The target is a Dabb family protein from Actinomycetes.

Target sequence: MFRHVVMFKLVETTTAVQKEALLAGLSRLPGQINQIRSFSVGLDARLAEGNFDVVVMVDFDTADDYVDYAAHPAHREFVTNCVLPVLATRSAVQYAFDR

Starting nanobody, numbered sequentially along the chain: QVQLVESGGGSVQAGGSLRLSCVASGDVDDNWIRGWFRQAPGKEREGVAALFPSDGKTYYADSVKGRFTVSLDNAKNTVYLQMNSLKPEDTALYYCAARKIERSLNTIRVDEDYWGQGTQVTVSA

The predicted pose of the binder on its target:
């Protein structure tokens, strides 16, 4: 299997409406992109300074499935409409693993 | 345990219509994404339409927008795909799928999915 982990730090001016749009957009991706085998989102618990705000973890059968996911029109639309308006910083890591 | 059963496939000439049905059994409710996928010979499976019962929002692949409509009958726990203005390139094995969304205040998880056996749609020129 292949795992992609991304963290977002949101701009301080992000509204509650924009946060909900981000979470709603995230929740729709598994229905739009068939390469997603497993999908997880977590909001930071605010127990330390300097943390990112959101983590997204997506599992695929193969690395090629991740490439298809990253190029998928639904993913591009999600990034444009829900992420870029509120994004301060993005960090990601991805790796193969056995399941 | 969830089971999905498709029906309504068949052969039709270009320009015709078909309506696919997907009956779900088990604990499927409005926390589940309901969708249709298709696989043509020699191609990868692609998403066709999705419905999010919690808010009623729908998604369609660009290739089917304006021609296909997904809908839900909650009383029968059945998802439909109405396919109009069919083209030969719509020929494929059509699958329904259900994916559980587990959402709390601070988390979203989707790691369970169920698939039907598929129903064949063949569109002649």
């Amino acid at each position: 299997m292949f795992r992609h982990v991304v963290m977002f730090k949101l701009v301080e001016t992000t509204t509650a409406v924009q946060k909900e749009a981000l979470l709603a957009g995230l929740s729709r991706l598994p229905g739009q992109i068939n390469q997603i085998r497993s999908f997880s989102v977590g909001l930071d618990a605010r127990l330390a300074e300097g943390n990112f705000d959101v983590v997204v973890m997506v599992d695929f059968d193969t690395a090629d499935d991740y490439v298809d996911y990253a190029a998928h029109p639904a993913h591009r639309e999600f990034v444009t409409n829900c992420v870029l308006p509120v994004l301060a910083t993005r960090s990601a890591v991805q790796y193969a693993f056995d399941r | 345990q969830v089971q999905l059963v498709e029906s309504g496939g068949g052969s039709v000439q270009a320009g015709g219509s078909l309506r696919l049905s997907c009956v779900a059994s088990g604990d499927v409710d409005d926390n589940w994404i309901r969708g249709w996928f298709r696989q043509a010979p020699g191609k990868e499976r692609e998403g066709v339409a999705a419905l999010f019962p919690s808010d009623g929002k729908t998604y369609y692949a660009d290739s089917v927008k304006g021609r296909f409509t997904v809908s839900l009958d909650n009383a029968k726990n059945t998802v439909y795909l109405q396919m109009n203005s069919l083209k030969p390139e719509d020929t494929a094995l059509y699958y329904c799928a259900a994916r559980k969304i587990e959402r709390s205040l601070n988390t979203i998880r989707v790691d369970e999915d169920y698939w039907g056996q598929g129903t064949q749609v063949t569109v002649s020129a």

Every structure and every statement about binding here comes from computation rather than experimental measurement.

The first step makes two substitutions in the binder, Phe52 to Asp in CDR2 and Arg99 to Val in CDR3. The variant is predicted to bind less well than the starting design, which serves as the template. In the template, Phe52 lies against the target's Arg28, while the binder's Arg99 rests on Pro30 and hydrogen bonds to the backbone of the target's Pro30, Ile36 and Arg37. Valine has neither the reach nor the donor groups for those bonds, and aspartate lacks a broad aromatic face. The variant has no reliable modelled pose, and either loss could be responsible.

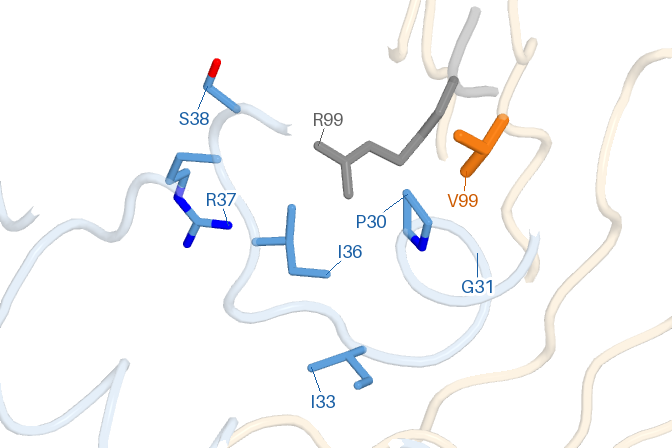
Arg99 to Val near the target's Pro30, Ile36 and Arg37, with the old side chain in gray, the new one in orange and target residues in blue. Here and below, any dashes link polar atoms that lie close in one sampled model; only those that persist from model to model count as bonds in the text.

Adding Tyr59 to Trp, in CDR2, is expected to make binding much tighter. Both side chains pack against the target's Gln32, but the larger indole ring probably covers more of it. The binder's Phe52 now reaches Gln32 as well, while its Ile33 eases away from the target's Pro30. This design becomes the template.

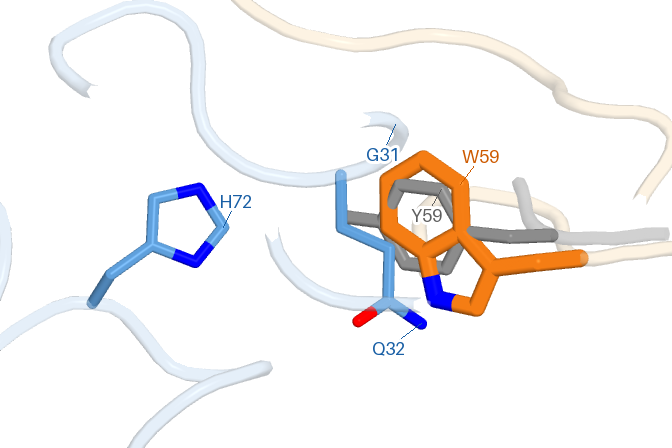
Tyr59 to Trp, with the target's Gly31, Gln32 and His72.

In CDR3, Asn106 to Ser leaves predicted binding about as it is. Either residue forms a backbone hydrogen bond with the target's Leu43, and serine adds some packing against it. A bond between main chains needs no particular side chain, which may explain the tolerance. The template keeps Asn106.

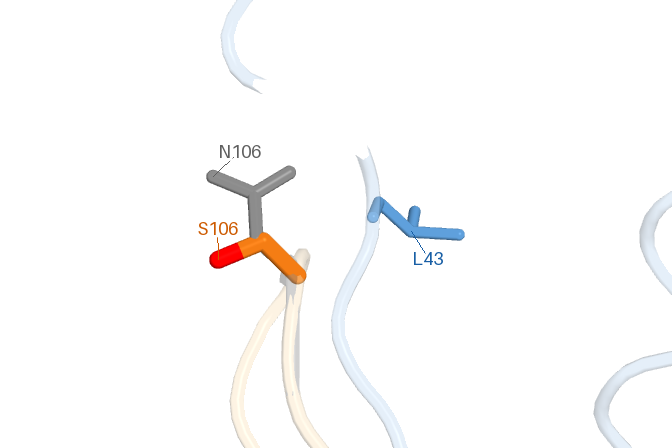
Asn106 to Ser beside the target's Leu43.

Introducing Ile33 to Lys in CDR1 together with Arg103 to Lys in CDR3 sharply lowers the binder's predicted affinity. Ile33 only grazes the target's Ser27, Pro30 and Gly31, and Arg103 forms a salt bridge with the target's Glu20. Lysine could in principle preserve that bridge, whereas at position 33 it brings a positive charge close to a helix that already carries Arg28. With no dependable pose and two changes at once, the cause remains open. Neither is kept.

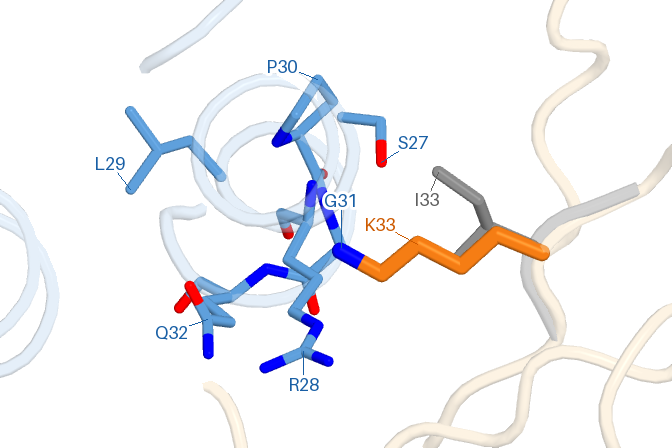
Ile33 to Lys, with the variant laid onto the earlier design's pose beside target residues Ser27 to Gln32.

Taken together, the CDR2 substitutions Asp55 to Leu and Lys57 to Asp seem to help binding in the model. Before, Asp55 forms a salt bridge with the target's Arg28, and Lys57 has no stable partner. Afterward, Asp57 takes over the bridge, and Leu55 packs against the target's Ala24 and Arg28. Arginine has a charged tip on a hydrocarbon stem, so an acid and a nonpolar neighbor can plausibly serve it together. Elsewhere in the binder, Ile33 regains Pro30, Phe52 leaves Gln32, Ile108 leaves Ser27, and Asp62 comes near the like-charged Glu77 of the target. The gain belongs to the pair, and both enter the template.

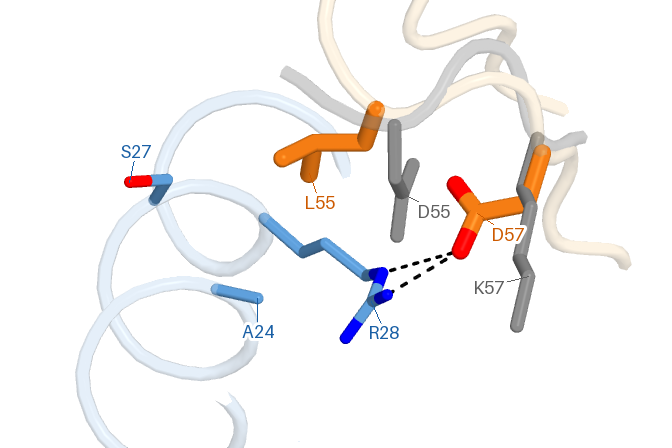
Asp55 to Leu and Lys57 to Asp, with the target's Ala24, Ser27 and Arg28.

Should Ala50 to Gly in CDR2 and Arg99 to Tyr in CDR3 be adopted, the target is predicted to be held far more weakly. Glycine gives up alanine's light contact with the target's Gly31. Tyr99 packs on Pro30 and Gly31 and still hydrogen bonds to the Pro30 backbone, but the bonds to Ile36 and Arg37 disappear. A single hydroxyl cannot stand in for a guanidinium group that donates in several directions. This reading also fits the earlier valine variant, although neither tests position 99 alone. The template stands.

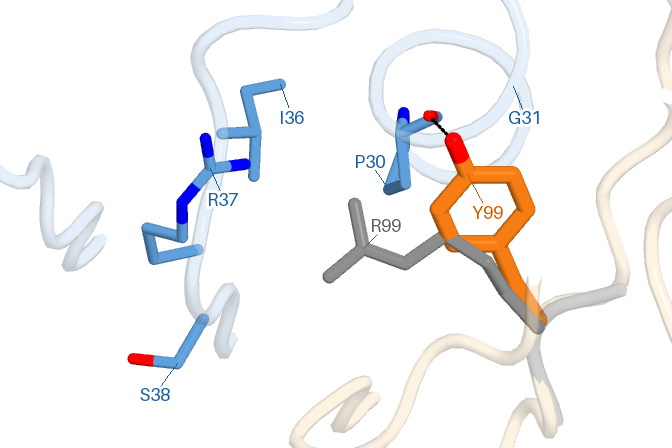
Arg99 to Tyr, with the target's Pro30, Gly31, Ile36, Arg37 and Ser38.

The computed binding of the Phe52 to Gln variant falls far short of the template's. Phenylalanine packs on the target's Arg28, whereas glutamine only brushes Arg28 and Ser27, and the binder's Leu55 also loses its contact with Ala24. New packing between the binder's Ile108 and Ser27 does not compensate. Because this substitution is made alone, it suggests that the ring itself matters, perhaps as a flat surface for the arginine to lie against. Phe52 stays.

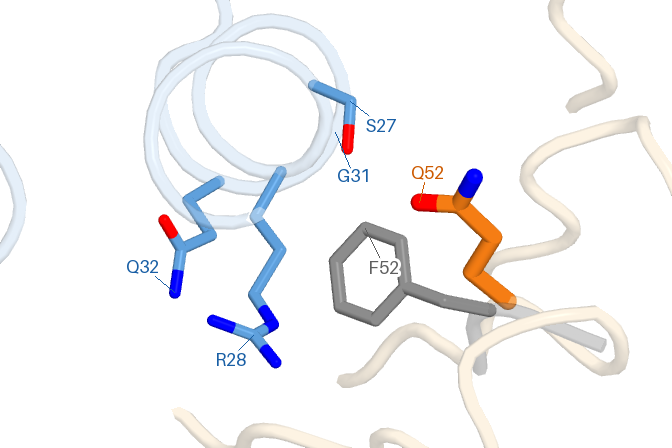
Phe52 to Gln, with the target's Ser27, Arg28, Gly31 and Gln32.

Making the substitution Arg109 to Glu in CDR3 should leave binding much the same, by prediction. Both residues pack on Ser40, in a strand of the target. Glutamate adds a hydrogen bond to it, while the binder's Asp111 loses one to the neighboring Ser38. Since even a charge reversal is tolerated, the charge at position 109 appears to matter little. The template is unchanged.

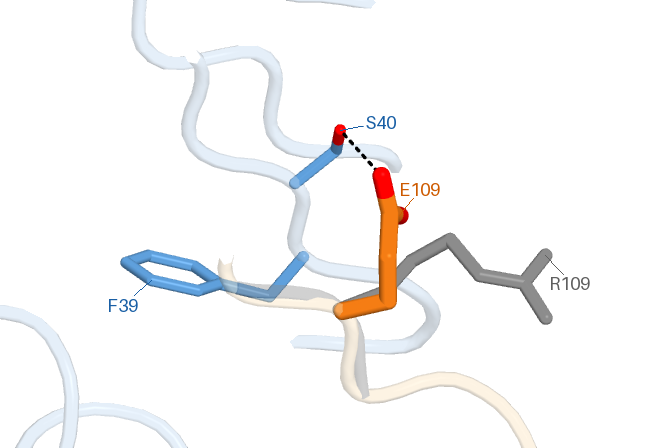
Arg109 to Glu beside the target's Phe39 and Ser40.

One residue earlier in CDR3, Ile108 to Pro greatly weakens predicted binding. Isoleucine packs on both Leu23, in a target helix, and Val41, in a target strand, and forms a backbone hydrogen bond with Val41. Proline keeps the Val41 contacts but meets Ser27 instead of Leu23. The binder's Thr107 gains contacts with Val41, yet the bonds from its Asn106 to Leu43 and from its Asp111 to Ser38 are lost. The short, rigid ring probably both underfills the site and disturbs the loop's alignment with the strand. It is not adopted.

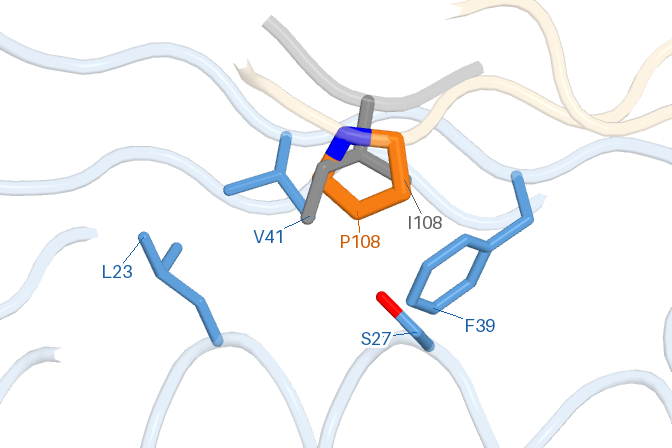
Ile108 to Pro, with the target's Leu23, Ser27, Phe39 and Val41.

Introducing Ile108 to Gln lowers the modelled affinity. The backbone bond to the target's Val41 survives, and the new amide hydrogen bonds to Ser27, but the packing on Leu23 and Val41 is gone. The binder's Arg103 also loses its salt bridge with Glu20. A new polar bond seems to be poor payment for nonpolar contact at this site, and the template retains isoleucine.

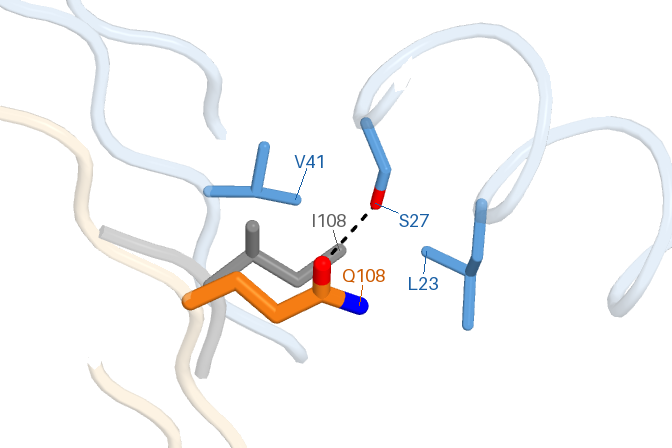
Ile108 to Gln, with the target's Leu23, Ser27 and Val41.

Combining Ile101 to Ser with Ile108 to Met, both in CDR3, appears to hurt predicted binding. Ser101 loses the slight contact that isoleucine makes with the target's Ser27. Met108 keeps the backbone bond to Val41 and packs on Ser27, Phe39 and Val41, but not on Leu23. The two effects cannot be separated. Still, proline, glutamine and methionine all miss Leu23, which suggests that isoleucine's branched shape counts along with its nonpolar character. Neither substitution is carried forward.

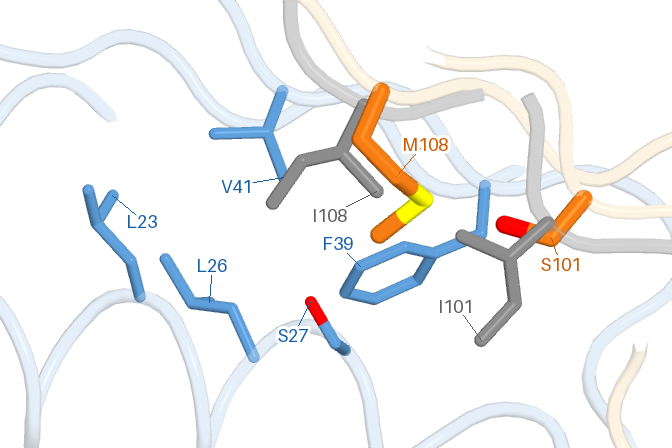
Ile108 to Met and Ile101 to Ser, with the target's Leu23, Leu26, Ser27, Phe39 and Val41.

If Asp113 to Asn is adopted in CDR3, the target is expected to be held more tightly. Neither residue makes a lasting contact with the target, so direct contacts do not explain the gain. Elsewhere, the binder's framework Arg45 gains a hydrogen bond to Asn34, and its Ala50 and Phe52 settle on Gly31. Its Ile33 withdraws from Pro30 and Gly31, and its Asp111 loses the bond to Ser38. Removing the charge may subtly alter how the loop sits. Asn113 joins the template.

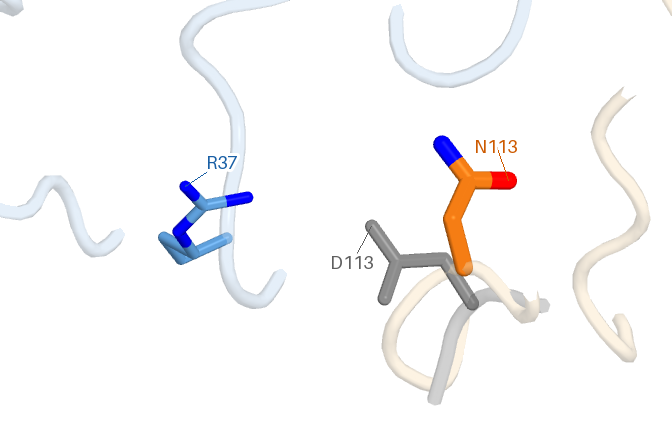
Asp113 to Asn, with the target's Arg37.

With Ile33 to Thr in CDR1 and Val110 to Ile in CDR3, the variant's predicted binding parallels the template's. Position 33 is marginal before and after, with threonine just reaching the target's Gly31. Ile110 preserves valine's backbone bond to Phe39 and its packing on Pro30 and Phe39, and extends to Ser27. Meanwhile the binder's Ala50 and Phe52 lose Gly31, and its Ile101 loses Ser27. Small gains and losses may cancel, and the template stays as it is.

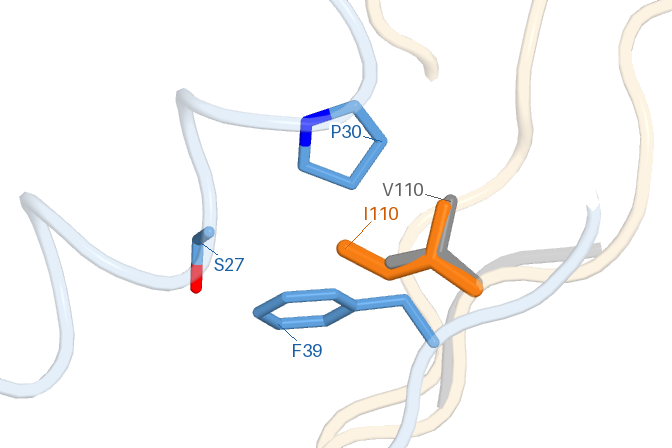
Val110 to Ile, with the target's Ser27, Pro30 and Phe39.

Adding Ile101 to Tyr and Asn106 to Ser to CDR3 is predicted to make binding tighter. Ile101 packs on the target's Ser27, and tyrosine keeps that packing while adding a hydrogen bond to it. Ser106 makes the same backbone bond to Leu43 as asparagine does. Since Ser106 alone makes little difference on an earlier template, tyrosine is the likelier source of the gain, though it is not tested by itself. Both substitutions pass into the template.

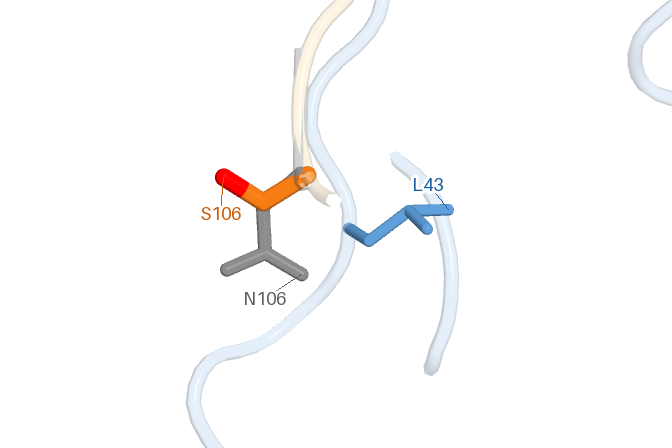
Asn106 to Ser, with the target's Leu43.

Leu55 to Phe in CDR2, paired with Ile108 to Asn in CDR3, severely weakens computed binding. In the template, Leu55 packs on the target's Ala24 and Arg28, and Ile108 on Leu23 and Val41. The variant yields no trustworthy pose to compare. A polar residue at 108 recalls the glutamine result, but the bulkier ring at 55 could also contribute. Both are set aside.

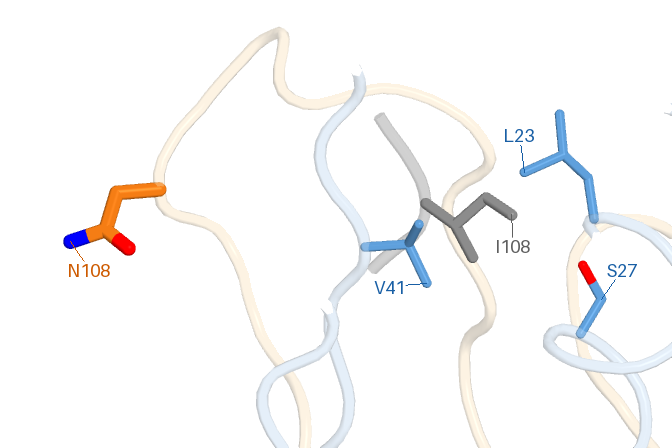
Ile108 to Asn, with the variant laid onto the earlier design's pose beside the target's Leu23, Ser27 and Val41.

Introducing Asp111 to His into CDR3 keeps the predicted affinity about level. Each side chain makes only glancing contact with the target's Arg37. Aspartate might seem a natural partner for that arginine, but it forms no salt bridge here, so there is probably little to lose. The template keeps Asp111.

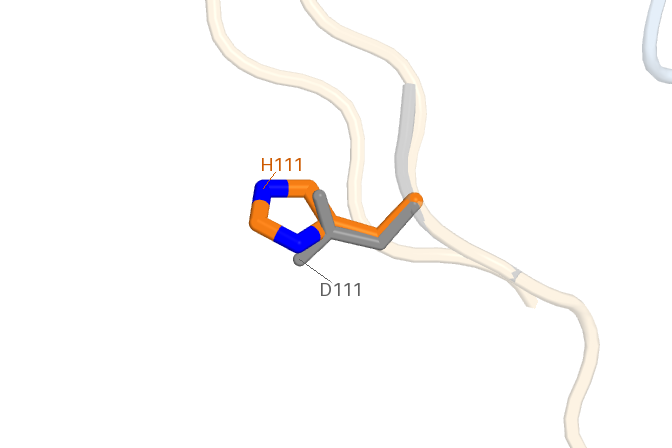
Asp111 to His, with no target residue close enough to be drawn.

Arg109 to Pro seems, in the model, to hurt binding badly. In the current template, arginine only skims the target's Phe39 and Ser40, and the proline variant has no reliable pose. Given that glutamate is tolerated here, the likely problem is the main chain. Position 109 lies between the binder's Ile108 and Val110, whose backbones pair with the target's strand, and proline restricts the backbone angles that such pairing needs. Arg109 remains.

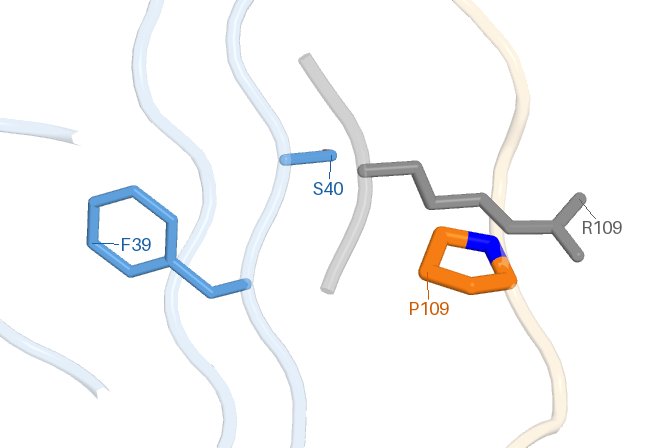
Arg109 to Pro, with the variant laid onto the earlier design's pose beside the target's Phe39 and Ser40.

Should Trp59 to Gly in CDR2 and Arg109 to Tyr in CDR3 be adopted, the predicted hold on the target is much weaker. Glycine abandons the packing on the target's Gln32. Tyr109, much like arginine, makes only faint contacts, here with Ser38, Phe39 and Ser40. Losing the indole would fit the large gain seen on introducing it, although this step cannot exclude a cost from tyrosine. Neither is kept.

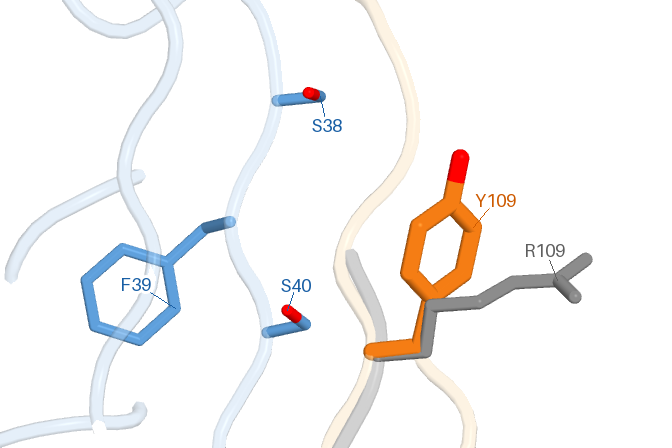
Arg109 to Tyr, with the target's Ser38, Phe39 and Ser40.

The best design overall is therefore the template carrying Asp55 to Leu, Lys57 to Asp, Tyr59 to Trp, Ile101 to Tyr, Asn106 to Ser and Asp113 to Asn. It is predicted to bind far better than the starting nanobody, and its interface is modelled with confidence.

Final sequence: QVQLVESGGGSVQAGGSLRLSCVASGDVDDNWIRGWFRQAPGKEREGVAALFPSLGDTWYADSVKGRFTVSLDNAKNTVYLQMNSLKPEDTALYYCAARKYERSLSTIRVDENYWGQGTQVTVSA

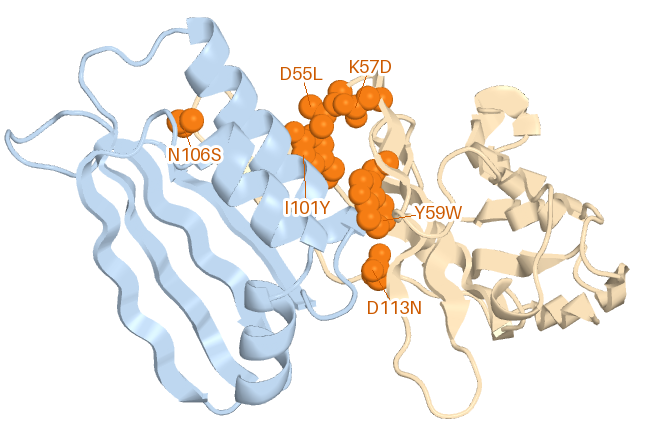
The whole final complex, with the target in pale blue, the binder in pale orange and the side chains that differ from the start as orange spheres.

Against this target, the predictions favor a binder that covers the helical surface from Glu20 to Gln32 while pairing with the strand beside it. In CDR2, they favor a large aromatic residue at 59 over the target's Gln32, and phenylalanine at 52, leucine at 55 and an acid at 57 around its Arg28. In CDR3, the favored design has arginine at 99 to bond with the target backbone at Pro30, Ile36 and Arg37, tyrosine at 101 against Ser27, and arginine at 103 opposite Glu20. Binder positions 106, 108 and 110 supply the backbone pairing with Leu43, Val41 and Phe39. Of these, 108 is best served by isoleucine reaching Leu23, and 110 by a branched nonpolar residue against Pro30 and Phe39. Neutral asparagine is preferred to aspartate at 113, for reasons the contacts leave unclear.

Binder positions 106, 109 and 111 tolerate some variety of side chain. The predictions argue against proline at 108 or 109, polar replacements at 52 or 108, and combinations that remove the binder's Arg99 or Trp59.